The binder covers a patch of loops and short helices on an insect peptide deformylase, where exposed nonpolar side chains lie among charged ones. The structures and binding effects described here are all computed, so they may be mistaken.

Target sequence: MGVTRKVLNWYARLAPAHGKTTPPFEHVVQIGDPTLRKVSEPVPIDKIKTTEIQTIIKKLEYVISKYGSLGMSAPQIGVNLRIFAMRHTVKQIASVPGDLARLRGMEEIPFTVYINPKLKVVDYTKIIHSEGCESVQGYLADVPRYKAVQVTGLNAEGVERSQVYKDWSARIAQHEMDHLDGKIYTDIMDRKTLTCSCWEEVNLSKGKLVIPFSPQ

Starting minibinder: SLEKVVRYMVRYARKYFPGNPESFVDYMIELAKSPGVFREKLRRRGLPSDLSEEESFEVIREAYRRLKE

In silico complex, binder last:
């Protein structure tokens, strides 16, 4: 129990209670929130088009855009339902060196929602790449994932869709599917590769670096 | 100029990510998601620090290209 914990506790108490404090959140919950460890419940099919479920889908789209993330699960916005979304834009792919993006098989994914998804491994080859998660803010680690998976689930209109994802897209799908089963990448990461992405800045600031848990 | 930033990034990658330019890219892209932290890193080194988002990714891509040479 250190001074940093006491300071953080004071800041949380002094911050004004502003905005929405019940799920679905407009921010991403952090590791330690019990919702991230629950097995998410199926959405009844007759509820998909209800205002409740459509609001959750809209919040997933808002949060994935706000964080610039490649995927987002309902548990990450405080909702214990089997819903996740993916989005990988041309702009995001272009931020990666082009030959590296091609090597990793990065491909555009329009905003895509899966309700009550099932995942089947199609290619059991394991590929290791660095991953982060908005619920494990500021960290990266090496994570093995299967090279290709098939995801089958309902879209926002309640229509069944099935898609085979390969390479980087398969990685995203597996990451988000794990969240629905109460799993986080830190469960399967190569532990010795866990890295704070700003470790040098921590030293340069003499431990006084402040990083918010939400982009604005 | 951005050339100074690129040279700094190449030296950084060689020191902390020897033989592993892919991990350097992943690390820097994640850092760049925190623009205040990224800018402060550059400012403390006397480098141009008011980079746009696109400029930040361009210097990372160019550093990667040089590391692969």
């Amino acid at each position: 129990m250190g001074v940093t914990r006491k300071v953080l506790n004071w800041y949380a108490r002094l911050a004004p209670a502003h905005g929405k404090t019940t799920p679905p959140f407009e921010h991403v919950v952090q590791i330690g929130d019990p919702t991230l460890r629950k097995v998410s419940e199926p959405v009844p099919i007759d509820k998909i088009k209800t205002t409740e479920i459509q609001t959750i889908i809209k919040k997933l789209e808002y949060v994935i855009s706000k964080y610039g993330s490649l995927g987002m699960s309902a548990p990450q916005i405080g909702v214990n339902l089997r819903i996740f979304a993916m989005r990988h834009t041309v702009k995001q792919i272009a931020s990666v060196p082009g030959d590296l993006a091609r090597l990793r098989g990065m491909e555009e994914i329009p905003f895509t929602v899966y309700i009550n998804p099932k995942l089947k491994v199609v290619d059991y080859t394991k590929i290791i790449h660095s991953e982060g998660c908005e619920s494990v803010q500021g960290y990266l680690a090496d994570v093995p994932r299967y090279k290709a998976v098939q995801v089958t689930g309902l879209n926002a209109e309640g229509v069944e869709r099935s898609q085979v994802y390969k390479d980087w897209s398969a990685r995203i799908a597996q990451h988000e599917m794990d969240h629905l089963d109460g799993k986080i990448y830190t469960d399967i990461m190569d532990r010795k590769t866990l890295t704070c992405s700003c470790w040098e800045e921590v030293n340069l600031s003499k431990g006084k670096l402040v990083i918010p848990f939400s982009p604005q | 100029s951005l050339e100074k930033v690129v040279r700094y990034m190449v030296r950084y990658a060689r020191k902390y990510f020897p033989g592993n330019p892919e991990s350097f890219v992943d690390y820097m892209i994640e850092l760049a998601k925190s623009p205040g932290v990224f800018r402060e890193k550059l400012r403390r080194r006397g480098l141009p620090s008011d980079l746009s988002e696109e400029e930040s990714f361009e210097v990372i891509r160019e550093a990667y290209r040089r590391l692969k040479e």

Every replacement is made in the binder, and each mutant is built on and compared with the template, the best design so far.

Is any binding penalty predicted from leucine in place of Ser34, a loop residue that only grazes target Ile211? None; it's a bonus, and this mutant becomes the template. Leucine reaches target Gln137, Gly138, Cys198 and Ile211, probably burying surface that the small, polar serine leaves open.

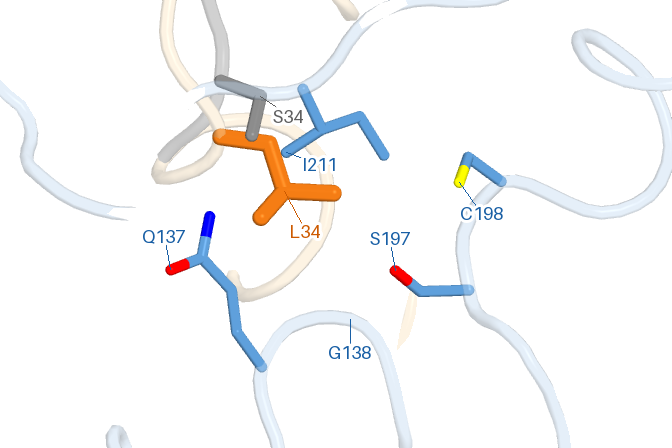
Leucine in place of Ser34 near target Gln137, Gly138, Cys198 and Ile211, with the old side chain gray, the new one orange and target residues blue. The close-ups each come from a single predicted structure, whose polar contacts are dashed; some don't hold up in repeat predictions, and the text doesn't count them.

The next mutant has proline in place of Leu31, which rests on target Cys198, and tyrosine in place of Lys41, which forms salt bridges with target Glu200 and Glu201. Does it at least match the template? No, it is predicted to fall short. Pro31 makes no lasting contact and may strain the second helix. Tyr41 hydrogen-bonds to target Glu200 but lacks lysine's charge. Either could be responsible.

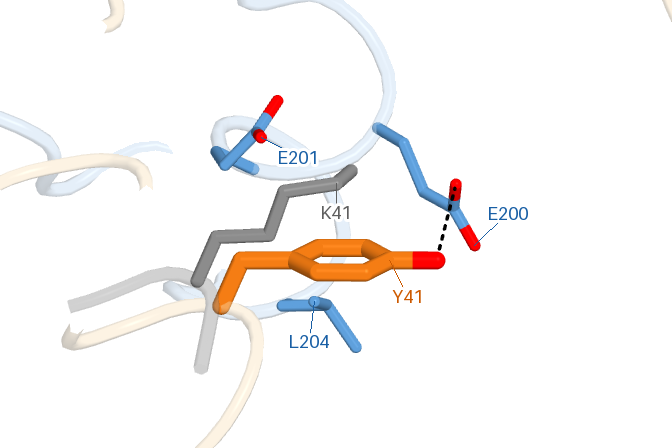
Tyrosine in place of Lys41, beside target Glu200, Glu201 and Leu204.

Binder Asp26 pairs with target Arg104 and touches Ser130, while binder Arg45 pairs with target Glu200. What do isoleucine in place of Asp26 and tryptophan in place of Arg45 do to binding? They impair it severely in the prediction. The binder can no longer be placed reliably, plausibly because nonpolar side chains cannot sustain either salt bridge.

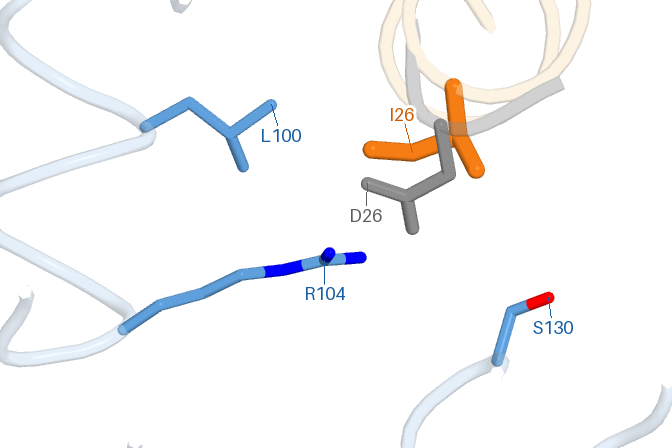
Isoleucine in place of Asp26, near target Leu100, Arg104 and Ser130.

Take glycine in place of Leu31, the neighbor of target Cys198, and methionine in place of Pro35, which lies against target Pro212 and Pro215. Is this mutant affinity-enhancing, affinity-reducing or neutral? Affinity-reducing, as modelled. Gly31 only brushes target Ser197, and Met35 hardly reaches target Pro212. Lost nonpolar contact and a floppier backbone may both contribute.

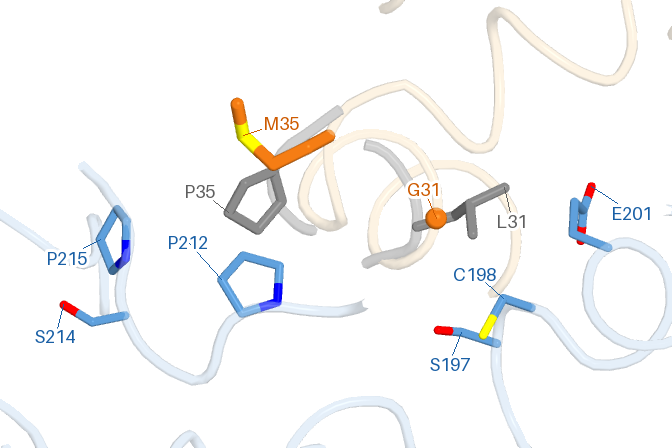
Methionine in place of Pro35 and glycine in place of Leu31, with target Ser197, Cys198, Pro212 and Pro215.

Is there a cost to threonine in place of Tyr27, whose ring meets target Leu140 and Thr195? None is predicted, and no bonus either, so the template stays. Threonine touches target Ser197, and salt bridges appear from binder Glu22 to target Arg104 and from binder Lys33 to target Glu134, perhaps making up for the missing ring.

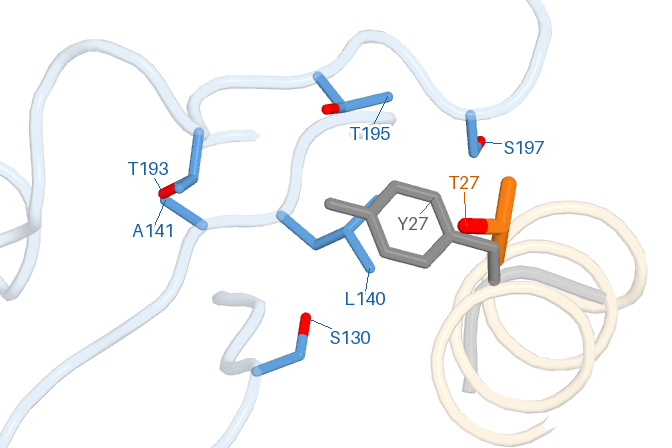
Threonine in place of Tyr27, among target Leu140, Thr195 and Ser197.

Now threonine in place of Tyr27 comes with tyrosine in place of Leu31, changing the partners of target Leu140, Thr195 and Cys198. Does this mutant clear the template's bar? No, its predicted binding is weaker. Tyr31 touches target Ser197 and Cys198 and hydrogen-bonds to Glu201, but binder Ile29, Leu34 and Arg44 each lose a contact. Since Thr27 alone is neutral, the likely cause is the larger ring at position 31 shifting the binder.

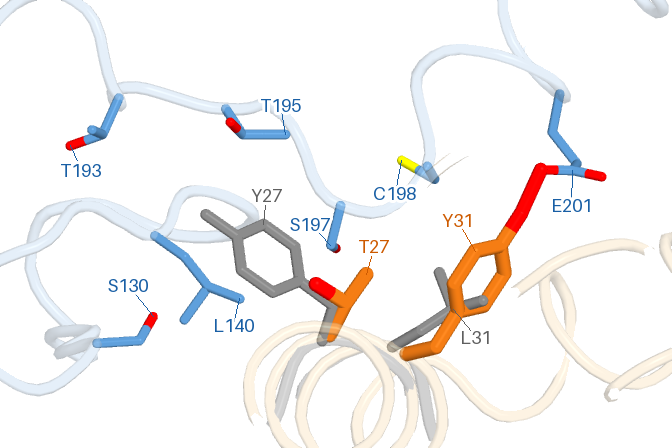
Tyrosine in place of Leu31 and threonine in place of Tyr27, with target Leu140, Ser197, Cys198 and Glu201.

In the second helix, Glu22 touches target Leu100 and Ile29 touches target Val96. How do aspartate in place of Glu22 and histidine in place of Ile29 affect binding? They improve it in the model, and both are carried forward. Asp22 stays against target Leu100. His29 keeps the contact with target Val96 and adds a hydrogen bond to the backbone of Ser95. That bond is a plausible reason, though neither replacement is tested alone.

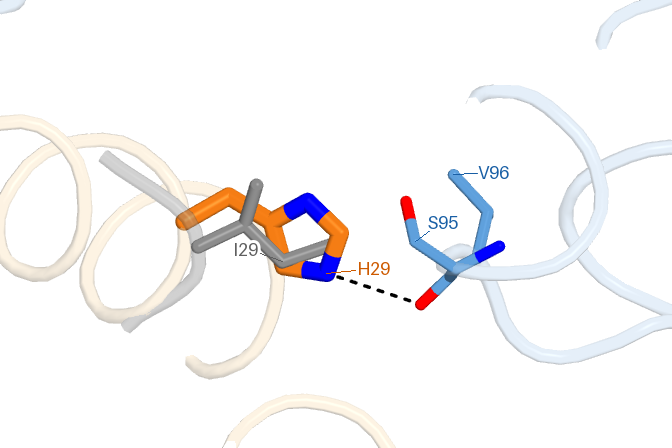
Histidine in place of Ile29, beside target Ser95 and Val96.

How would you classify leucine in place of Val25, which nestles against target Pro97 and Leu100? It is predicted to be strongly affinity-reducing, with no dependable binding arrangement. Both side chains are nonpolar, so size or shape is the likely problem: the longer leucine may not fit.

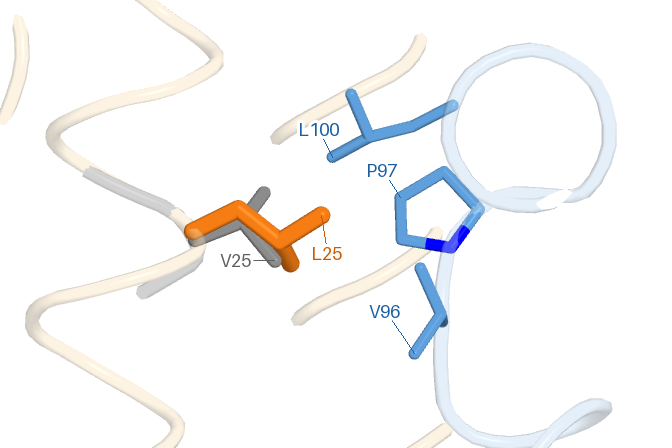
Leucine in place of Val25, laid onto the template's pose near target Val96, Pro97 and Leu100.

In the current template, Tyr27 touches target Thr195 and hydrogen-bonds to Trp199 and the backbone of Ser197. Does threonine in place of Tyr27 carry a penalty here? No, it brings a predicted bonus and joins the template. Threonine retains only the contact with target Ser197, while binder Glu30 gains one with target Gly138. These contacts hardly explain the gain, but the earlier neutral result suggests that a replacement's value depends on its surroundings.

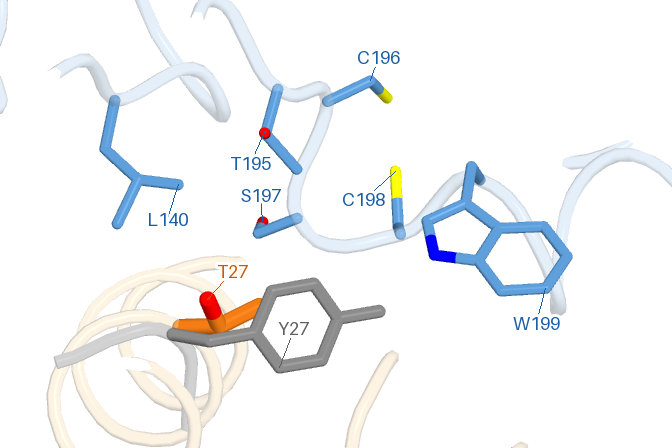
Threonine in place of Tyr27, near target Thr195, Ser197 and Trp199.

Consider isoleucine in place of Glu30, which lies against target Gly138, Leu140 and Ser197, and valine in place of Ala32, which has no regular target partner. Is this mutant as good as the template? Yes, it is predicted to surpass it, and it becomes the template. Ile30 keeps the same neighbors, Val32 still has none, and binder Thr27 gains target Leu140. This uncharged patch probably suits isoleucine better than an acid, although Val32 could help indirectly.

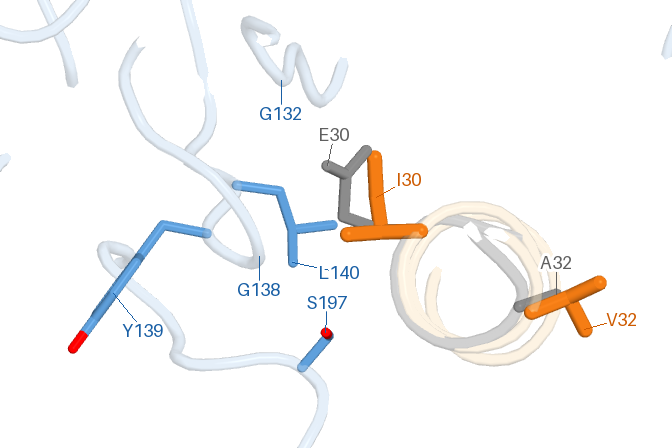
Isoleucine in place of Glu30 and valine in place of Ala32, with target Gly138, Leu140 and Ser197.

In the first helix, Tyr12 skims target Trp199 and Glu200, and Tyr16 leans on target Trp199. What follows from glycine in place of Tyr12 and phenylalanine in place of Tyr16? Predicted binding suffers. Phe16 still meets target Trp199 and adds Glu200, but Gly12 loses touch, and binder Thr27, Leu34 and Val37 each shed a contact. Glycine may loosen the helix, though the lost Tyr16 hydroxyl could also matter.

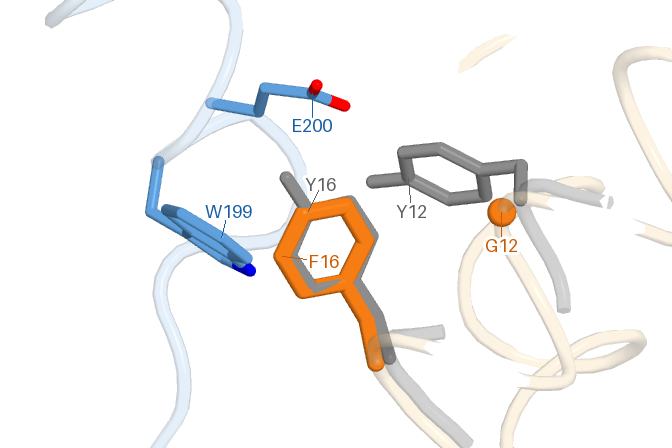
Phenylalanine in place of Tyr16 and glycine in place of Tyr12, near target Trp199 and Glu200.

Binder Lys33 hydrogen-bonds to the backbone of target Gly68, and binder Leu34 covers target Gln137, Gly138, Cys198 and Ile211. Do proline in place of Lys33 and serine in place of Leu34 enhance affinity, reduce it or leave it alone? They reduce it sharply in the calculation, leaving the binder's position uncertain. Serine undoes the earlier leucine gain, and proline cannot donate that hydrogen bond and may distort the helix end.

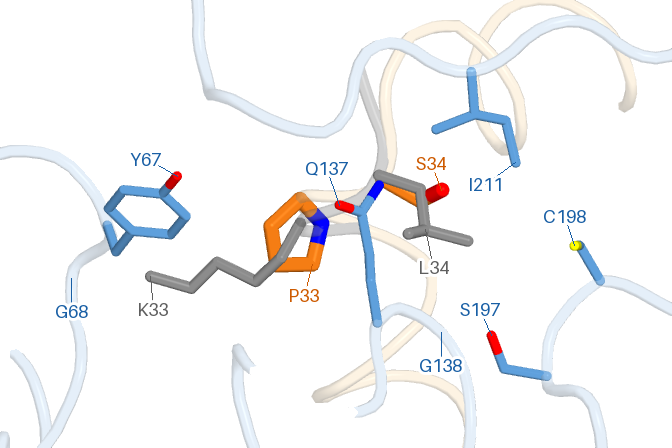
Serine in place of Leu34 and proline in place of Lys33, laid onto the template's pose near target Gly68, Gln137, Cys198 and Ile211.

Is there a penalty for histidine in place of Tyr16, the partner of target Trp199, together with tryptophan in place of Val37, which sits against target Glu201 and Ile211? Yes, a large predicted one, and no trustworthy complex emerges. Tryptophan may be too bulky for valine's space, while histidine offers target Trp199 a smaller, more polar ring.

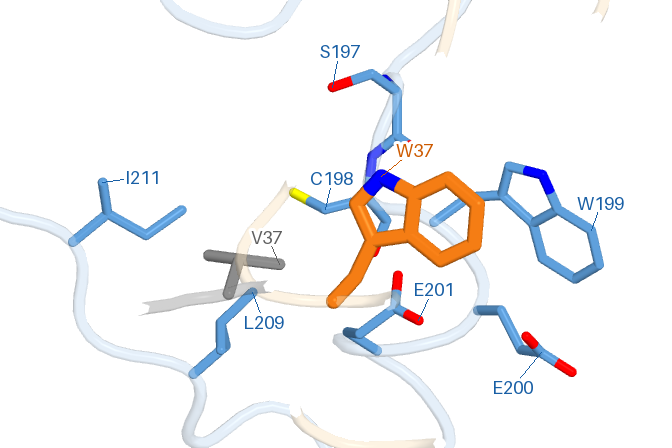
Tryptophan in place of Val37, laid onto the template's pose near target Cys198, Glu201 and Ile211.

Try arginine in place of Lys33, which bonds to target Gly68, and phenylalanine in place of Leu34, which spans target Gln137, Gly138, Cys198 and Ile211. Does this mutant hold level with the template? No, it is expected to bind less well. Arg33 keeps the hydrogen bond and adds a salt bridge to target Glu134. Phe34 trades target Cys198 for Pro212, and binder Val37 loses target Ile211, so the ring may fit less snugly, though its effect is not isolated.

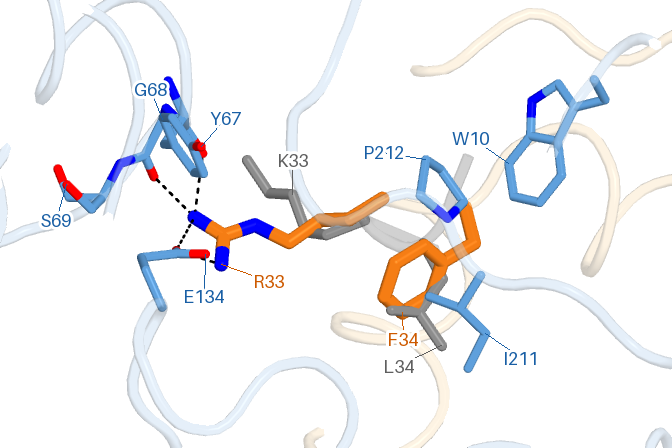
Phenylalanine in place of Leu34 and arginine in place of Lys33, with target Gly68, Glu134, Ile211 and Pro212.

What does glutamine in place of Tyr8, a first-helix residue just within reach of target Glu200, do to binding? It weakens the predicted binding. Gln8 has no persistent partner, and binder Asp26, Thr27 and Leu34 each lose a contact. The tyrosine may therefore support the binder's own fold.

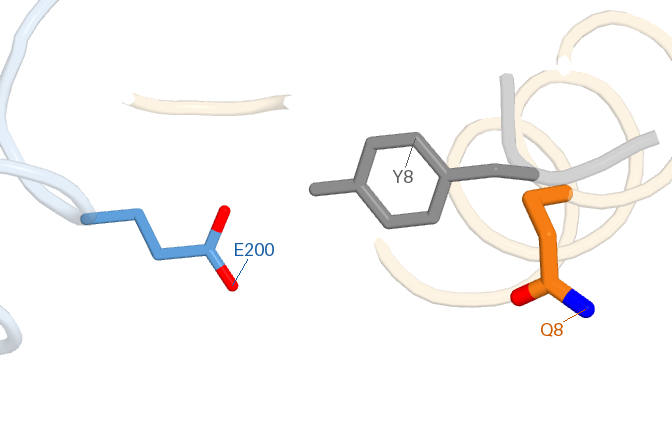
Glutamine in place of Tyr8, near target Glu200.

The best design overall carries Asp22, Thr27, His29, Ile30, Val32 and Leu34. It is predicted to bind far better than the starting design, with a confidently modelled interface.

Final sequence: SLEKVVRYMVRYARKYFPGNPDSFVDTMHILVKLPGVFREKLRRRGLPSDLSEEESFEVIREAYRRLKE

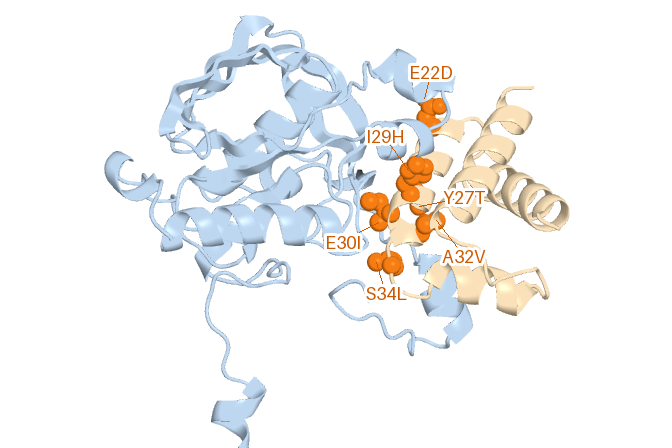
The final complex, with the target pale blue, the binder pale orange and side chains that differ from the start as orange spheres.

For this target, the predictions favor closely fitting nonpolar side chains on the binder's second helix and just beyond it: valine at 25 against target Pro97 and Leu100, isoleucine at 30 against Leu140, and leucines at 31 and 34 around Cys198, followed by Pro35 and a compact Val37. A small threonine suffices at 27, and the binder's first helix does best with its tyrosines retained.

The favored polar groups have definite partners. Binder Asp26 faces target Arg104, binder Lys41 and Arg45 face the acidic Glu200 and Glu201 region, and binder His29, Lys33, Arg44 and Arg61 hydrogen-bond to the target's backbone. The predictions argue against enlarging the snug residues at 25, 31, 34 and 37, removing the paired charges, or putting glycine or proline into the helices, though much of that evidence comes from double replacements.